Designing a minibinder for an RTX toxin-activating lysine-acyltransferase

The target is an RTX toxin-activating lysine-acyltransferase from Enterobacterales.

Target sequence: MSEWQQRILPSFELNQFCYYEDEHGHPIAFCNWAFLSEQNRDELLSGERELIHTDWRSGPHIFFPEMIAPFGHGREVARDLRRRVFLPWKGQKACTVRGKLDVQNNRCIRQVQWFFV

Starting binder: DEFIDFERKDGSEVRIRRRRNKISPFKEFLIKLLIAISTKKPGKIFKELIKYIKKNEKKYLKKKGDEISFLIKELFN

Co-folded model of the target and the binder:
Amino acid sequence: MSEWQQRILPSFELNQFCYYEDEHGHPIAFCNWAFLSEQNRDELLSGERELIHTDWRSGPHIFFPEMIAPFGHGREVARDLRRRVFLPWKGQKACTVRGKLDVQNNRCIRQVQWFFV
Amino acid sequence: DEFIDFERKDGSEVRIRRRRNKISPFKEFLIKLLIAISTKKPGKIFKELIKYIKKNEKKYLKKKGDEISFLIKELFN
Repeated sequence: MSEWQQRILPSFELNQFCYYEDEHGHPIAFCNWAFLSEQNRDELLSGERELIHTDWRSGPHIFFPEMIAPFGHGREVARDLRRRVFLPWKGQKACTVRGKLDVQNNRCIRQVQWFFV
Repeated sequence: DEFIDFERKDGSEVRIRRRRNKISPFKEFLIKLLIAISTKKPGKIFKELIKYIKKNEKKYLKKKGDEISFLIKELFN
């Protein structure tokens, strides 16, 4: 199974994604999320395995596999997520994993980020 | 669909629109190629993505060839 099939397609099937455009209709952002069991979340955050389709509605813990806003709209998207999309979950902890460039060692490392919606 | 307005710290205004459901097809071509592969040039990355899709998700491309061509033009021209 490809990462596309496991990290994107389930969000389309479950309608657990947002897509944003600017006022001219240009695409500016995409994000998706899964609701994980504690066990599935811990396994994914450890980096020992990748997301699979059956993870996506396995429990109550919010995880964002993809948060993409390459033109500088990340702040506005995050505000919309908190104020409207995730309003029913306000105050709940969520997480994502991002790549961080380690300039000293010229490598990319995984960084788990925790935040509240 | 709803337009959402924001004011940034420098006083500038930003207007975005969250696209709602009914997005297909082809989930508005893979959300416009995952937002142009996060700023990389589309030609090489697009070819790699198409190759990947053809290898793994051929059914997504068989009836969407013209839409793919249109999206390339819209995104990168």

All structures and binding outcomes here are computed predictions, not assay results.

1. Problem: Would Arg15→Tyr + Ile31→Phe + Glu57→Leu hurt the binder's grip on the target? Solution: Yes, predicted binding weakens, so the starting binder remains the parent, the design each variant is built from and compared with. Binder Arg15 rests on target Glu23, helical Ile31 nestles among target Phe12, Phe17, Tyr19 and Phe30, and Glu57 makes no lasting contact. The variant has no reliable placement. Phenylalanine may crowd that aromatic patch, but no single replacement can be blamed.

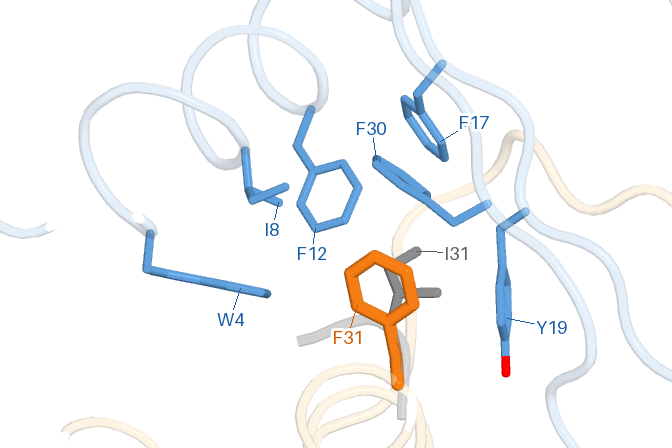
Ile31→Phe near target Phe12, Phe17, Tyr19 and Phe30, with the old side chain gray, the new one orange and target residues blue. The close-ups each come from a single predicted structure, whose polar contacts are dashed; only those that persist from model to model count as bonds in the text.

2. Problem: How does Lys32→Pro + Tyr52→Lys change affinity for the target? Solution: Predicted affinity stays about level, and the parent stands. The binder shifts, with position 32 in its first helix moving from target Pro27 to Trp4, while position 52 lets go of Trp4. One contact may offset the other.

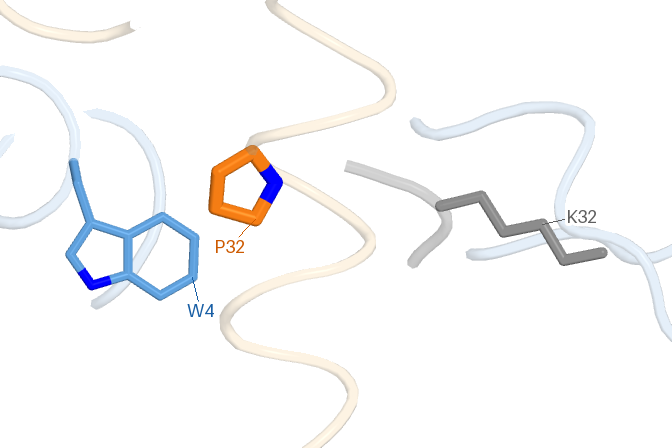
Lys32→Pro beside target Trp4, with the old binder overlaid on the new pose.

3. Problem: What is the expected binding outcome of Glu7→Gln + Ile16→Leu? Solution: Probably unchanged binding, so neither is kept. Binder position 7 only grazes target Arg79 either way. In the second strand, Leu16 loses contact with target Glu76 but holds Tyr20 and Ile28, suggesting that either hydrophobic shape serves.

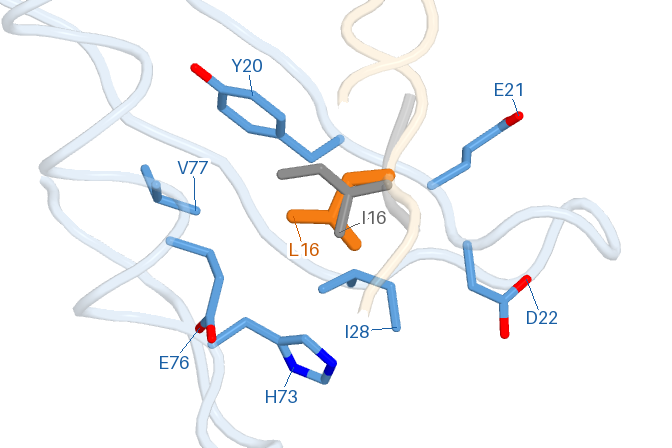
Ile16→Leu near target Tyr20, Ile28 and Glu76.

4. Problem: Would Arg18→Lys + Arg19→His loosen the binder's hold? Solution: Yes, the prediction is weaker binding, and both are dropped. In the parent's second strand, Arg18 lies against target Cys18, Tyr20 and Val85 and forms a salt bridge with Asp80. Binder Arg19 pairs backbones with target Tyr19 and bridges to Glu21. The variant cannot be placed with confidence, perhaps because lysine offers fewer hydrogen bonds and histidine is shorter and mostly uncharged.

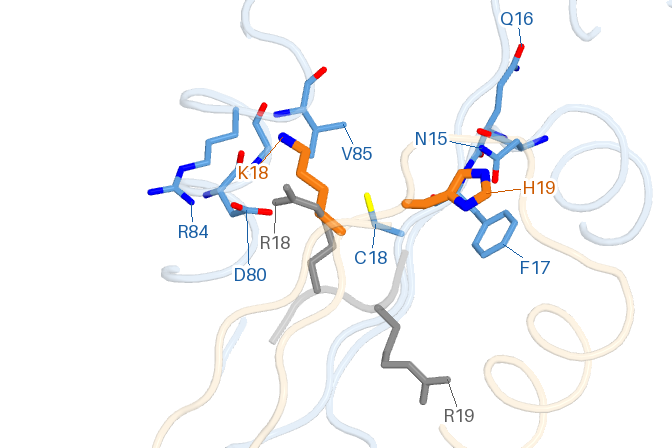
Arg18→Lys + Arg19→His near target Cys18, Asp80 and Val85, with the variant overlaid on the earlier pose.

5. Problem: How does Lys32→Leu + Ser38→Phe change affinity? Solution: It probably raises predicted affinity, and this variant becomes the parent. The binder settles differently, with Leu32 on target Trp4 where lysine met Pro27. Phe38 presses on target Ile68, which serine only brushed, and binder Arg20 gains a hydrogen bond to the target Asn15 backbone. Added hydrophobic packing may help, though the shift blurs the cause.

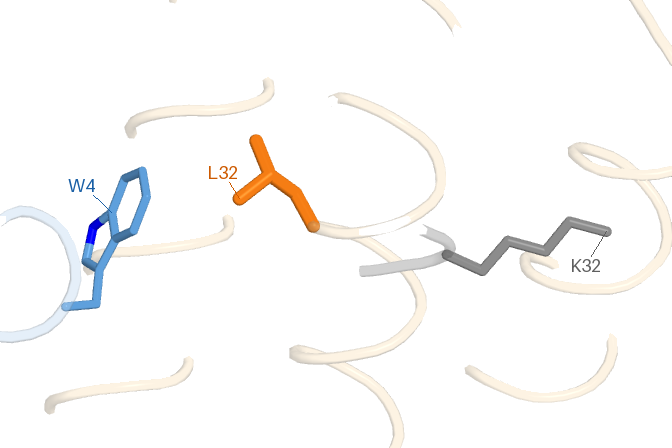
Lys32→Leu beside target Trp4, with the old binder overlaid on the new pose.

6. Problem: What is the expected binding outcome of Arg8→Met? Solution: Probably much diminished binding, so arginine stays. From the binder's first strand, Arg8 hydrogen-bonds to the target Gly72 backbone and forms a salt bridge with Glu76. Methionine's neutral side chain can do neither, which likely explains why no dependable pose emerges.

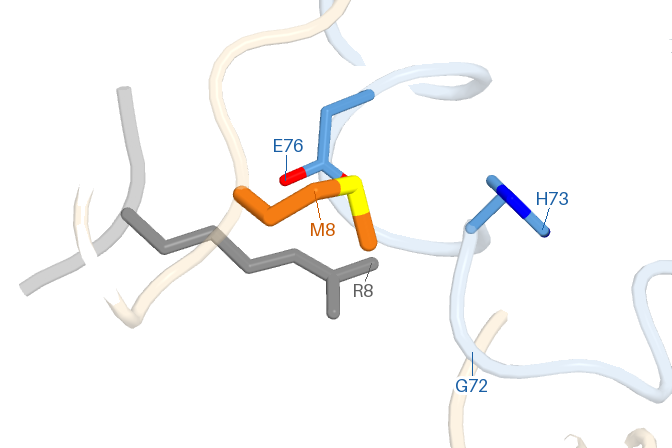
Arg8→Met near target Gly72, His73 and Glu76.

7. Problem: Would Arg17→Leu + Lys27→Leu hurt the binder's grip? Solution: Yes, predicted binding falls sharply, and the parent is retained. Binder Arg17 pairs its backbone with target Glu21, while helical Lys27 forms a salt bridge with Glu21 and leans on target Tyr19. The variant finds no convincing position. Leucine can still make backbone bonds, so losing positive charge near Glu21 is a plausible cause.

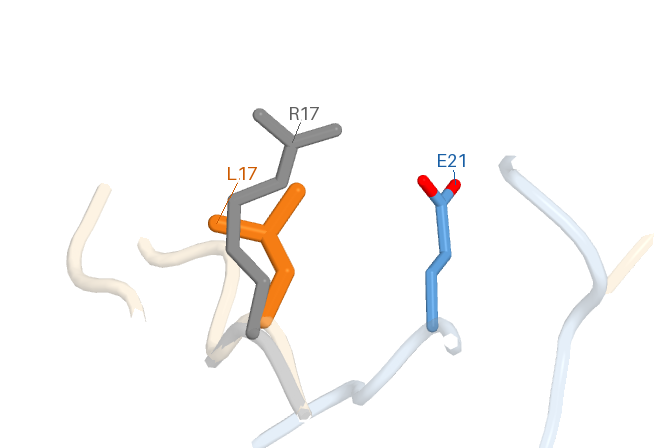
Arg17→Leu beside target Glu21.

8. Problem: How does Phe46→Asp + Leu71→Tyr change affinity? Solution: Modelled affinity rises, and both carry forward. In the binder's second helix, Leu71 touches target Pro27 and Phe71. Tyrosine keeps the Phe71 contact and hydrogen-bonds to the Pro27 backbone, a good use of a ring with a polar tip. Loop position 46 goes from no stable contact to skimming target Trp4. The new bond may help, but is not tested alone.

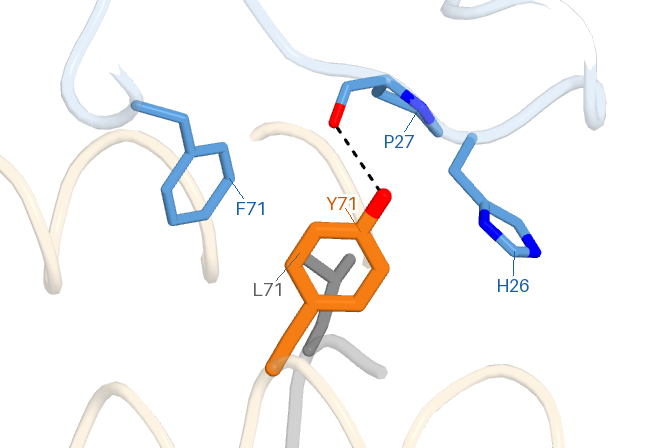
Leu71→Tyr near target His26, Pro27 and Phe71.

9. Problem: What is the expected binding outcome of Thr39→Tyr? Solution: Probably improved binding, making this the new parent. Thr39, in the binder's first helix, has no consistent partner in the preceding design. Tyrosine both lies against target Glu66 and hydrogen-bonds to it. Its longer reach apparently outweighs some packing lost elsewhere.

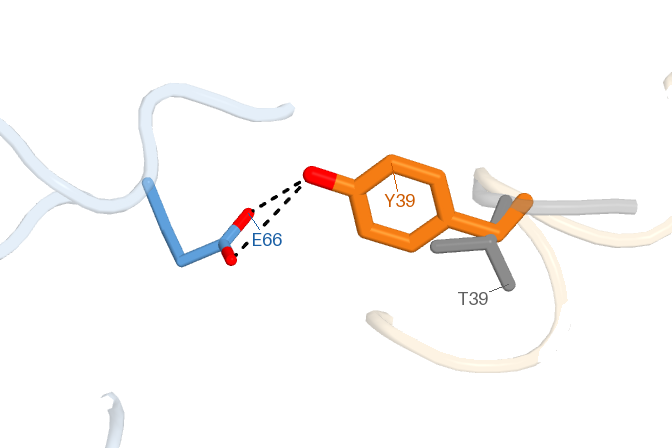
Thr39→Tyr beside target Glu66.

10. Problem: Would Ile4→Leu + Asn21→Gly + Pro42→Val loosen the binder's hold? Solution: No, predicted binding improves, and all three join the parent. Strand residue Leu4 settles on target Asp80, which isoleucine hardly reaches. Loop position 21 trades a faint touch on target Phe17 for a backbone hydrogen bond to Asn15, perhaps aided by glycine's flexibility. Helical Val42 meets target Gly99, where proline had no firm contact. Their separate contributions are unknown.

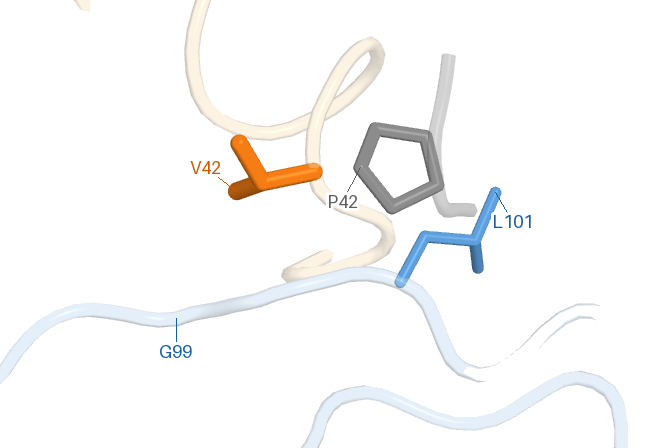
Pro42→Val near target Gly99 and Leu101.

11. Problem: How does Leu32→Ile + Val42→Met change affinity? Solution: The computed affinity hardly moves, and neither is adopted. Binder Ile32 keeps target Trp4 but loses Ile8, while Met42 only skims target Gly99 and Cys108 in place of valine's closer fit on Gly99. These contacts appear to tolerate some loosening.

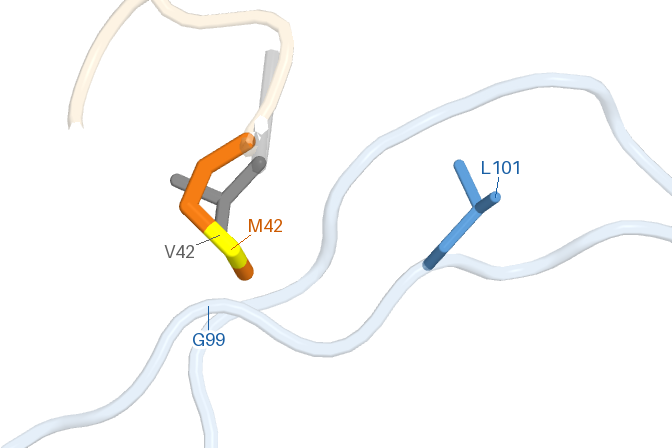
Val42→Met near target Gly99 and Leu101.

12. Problem: What is the expected binding outcome of Ile35→Leu + Glu74→Ile? Solution: Probably unchanged binding, so the parent continues. Binder Leu35 retains target Ile8 and Ile68 but exchanges Phe30 for Glu66. Binder Ile74 rests on target Phe71, which glutamate scarcely touches, while Phe38 and Lys41 slip off target Pro70. Gains and losses may cancel.

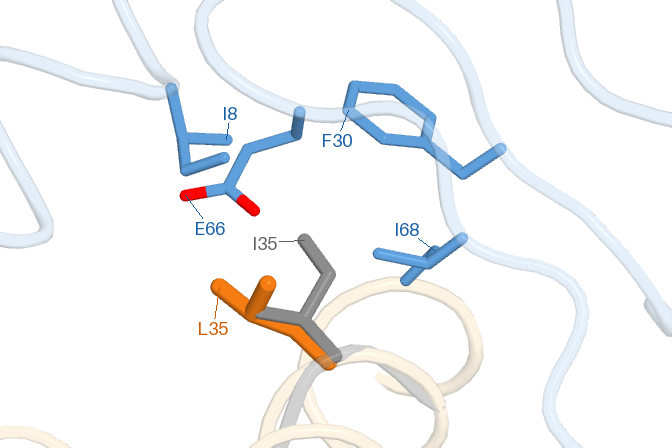
Ile35→Leu among target Ile8, Phe30, Glu66 and Ile68.

13. Problem: Would Arg18→Leu + Leu49→Ile hurt the binder's grip? Solution: Yes, a large loss of binding is predicted, and both are discarded. Binder Leu18 still touches target Cys18 and Tyr20 but gives up Val85 and the Asp80 salt bridge. Neighbouring Arg20 also loses target Asn15 and Trp33. Since Ile49 stays on target Trp4, position 18 is the likelier cause, consistent with variant 4.

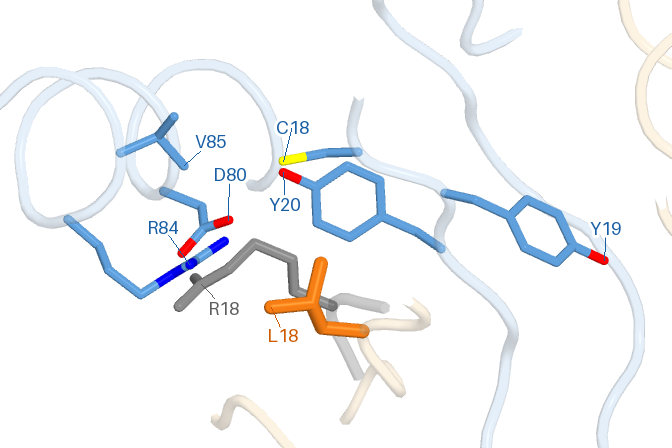
Arg18→Leu near target Cys18, Tyr20, Asp80 and Val85.

14. Problem: How does Leu34→Phe + Gly43→Tyr change affinity? Solution: Predicted affinity drops, leaving the parent in place. Helical Leu34 sits among target Pro27, Ile28, Ala29, Ile68, Pro70 and Phe71. Phenylalanine exchanges Phe71 for Phe30, and binder Lys27 loses its hydrogen bond to the target Gly25 backbone. Tyr43 loses glycine's light touch on target Leu101 and Cys108. Extra bulk at either position may unsettle the helix.

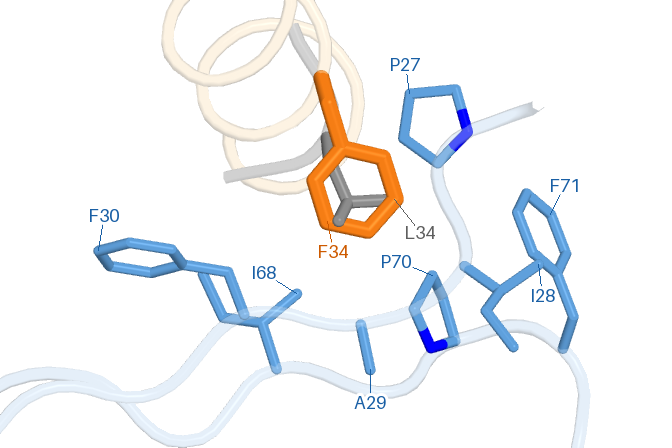
Leu34→Phe among target Pro27, Phe30, Ile68, Pro70 and Phe71.

15. Problem: What is the expected binding outcome of Leu32→Lys + Tyr39→Ile? Solution: Probably diminished binding, so the pair is set aside. Binder Lys32 keeps target Trp4 but not Ile8. Ile39, shorter than tyrosine and without a hydroxyl, loses target Glu66 altogether. Given variant 9, that loss probably matters.

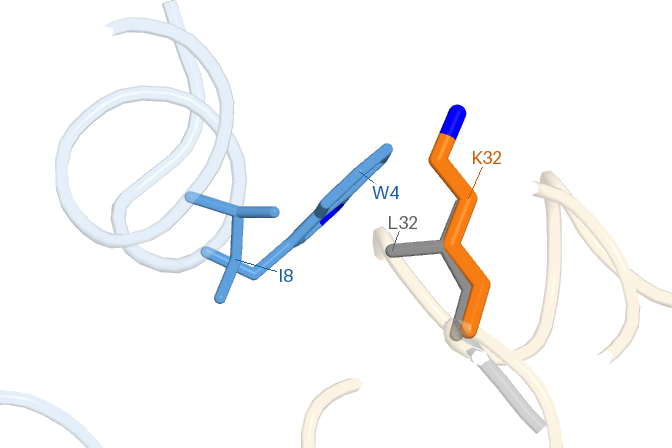
Leu32→Lys near target Trp4 and Ile8.

16. Problem: Would Leu49→Val loosen the binder's hold? Solution: Yes, modelled binding weakens, and leucine stays. Val49 in the second helix still touches target Trp4, but binder Tyr52 leaves that ring for target Met1, and Leu34 loses target Ile68. The shorter side chain may seat the helices less well.

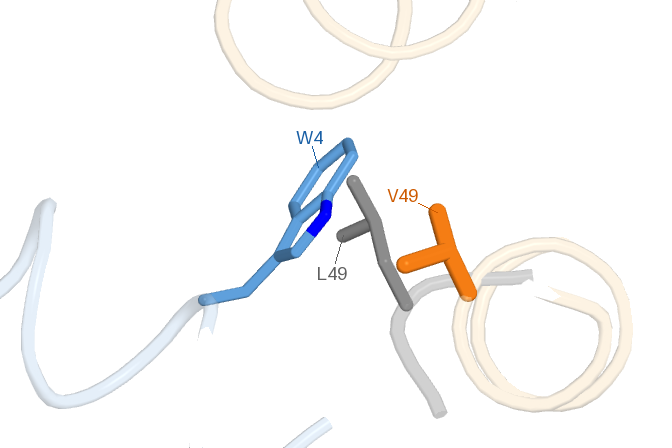
Leu49→Val beside target Trp4.

17. Problem: How does Leu32→Lys + Phe38→Glu change affinity? Solution: Little change is predicted, and the parent is kept. Binder Lys32 again holds target Trp4 without Ile8, and Glu38 holds target Ile68 without Pro70. The carbon stems of these charged side chains may supply enough packing. This tolerance of Lys32 points to Tyr39→Ile as the costly replacement in variant 15.

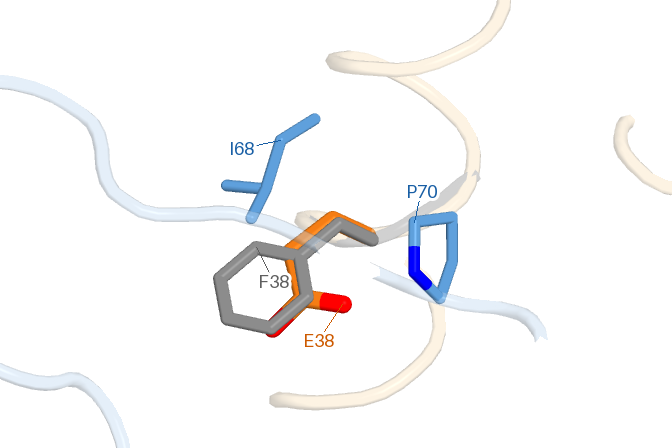
Phe38→Glu near target Ile68 and Pro70.

18. Problem: What is the expected binding outcome of Leu34→Ile? Solution: Probably unchanged binding, so leucine remains. Binder Ile34 loses target Ile68 and Pro70 but keeps Pro27, Ile28, Ala29 and Phe71, apparently enough for a hydrophobic residue of the same size.

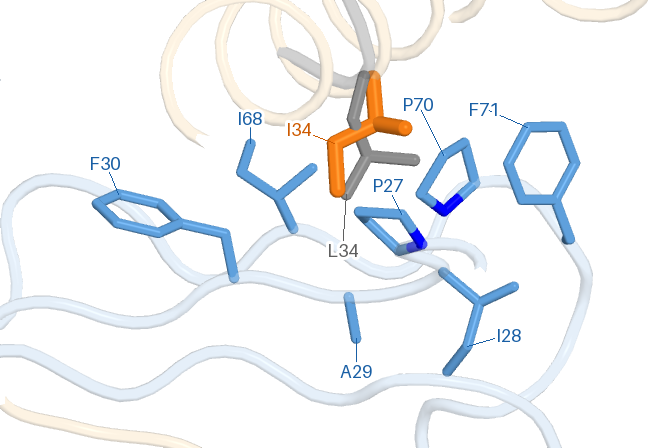
Leu34→Ile among target Pro27, Ile28, Ala29 and Phe71.

The best design overall is variant 10, with a confidently modelled interface and far better predicted binding than the start. It carries Ile4→Leu + Asn21→Gly + Lys32→Leu + Ser38→Phe + Thr39→Tyr + Pro42→Val + Phe46→Asp + Leu71→Tyr.

Final binder: DEFLDFERKDGSEVRIRRRRGKISPFKEFLILLLIAIFYKKVGKIDKELIKYIKKNEKKYLKKKGDEISFYIKELFN

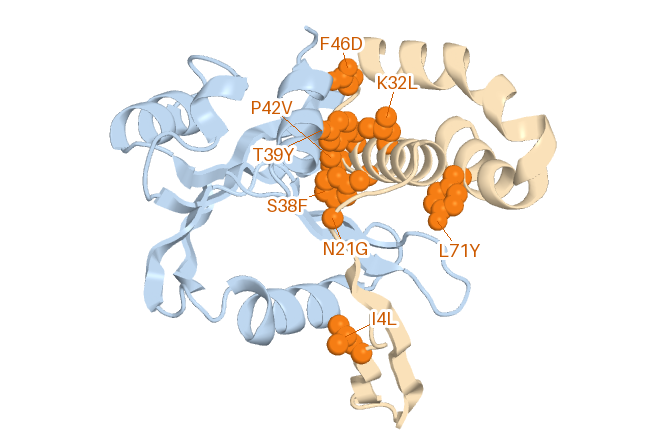
The whole final complex, with the target pale blue, the binder pale orange and side chains that differ from the start as orange spheres.

The predictions favor a binder strand paired with target Tyr19 and Glu21, and positive side chains facing the target's acidic residues: Arg8 for Glu76, Arg18 for Asp80, and Arg19 and Lys27 for Glu21. Only Arg8 is tested alone, but every variant replacing one of these fares worse.

Along the helices, they favor medium-sized hydrophobic residues: binder Ile31 on target Phe12, Tyr19 and Phe30, Leu34 between target Pro27 and Phe71, and Leu49 on target Trp4. Tyrosine suits binder position 39, where it reaches target Glu66, and probably 71, beside the target Pro27 backbone. Binder positions 32 and 38 appear permissive. The changes to avoid are removing those positive charges, shortening Leu49 or Tyr39 and, less certainly, putting bulky rings at binder positions 31, 34 or 43.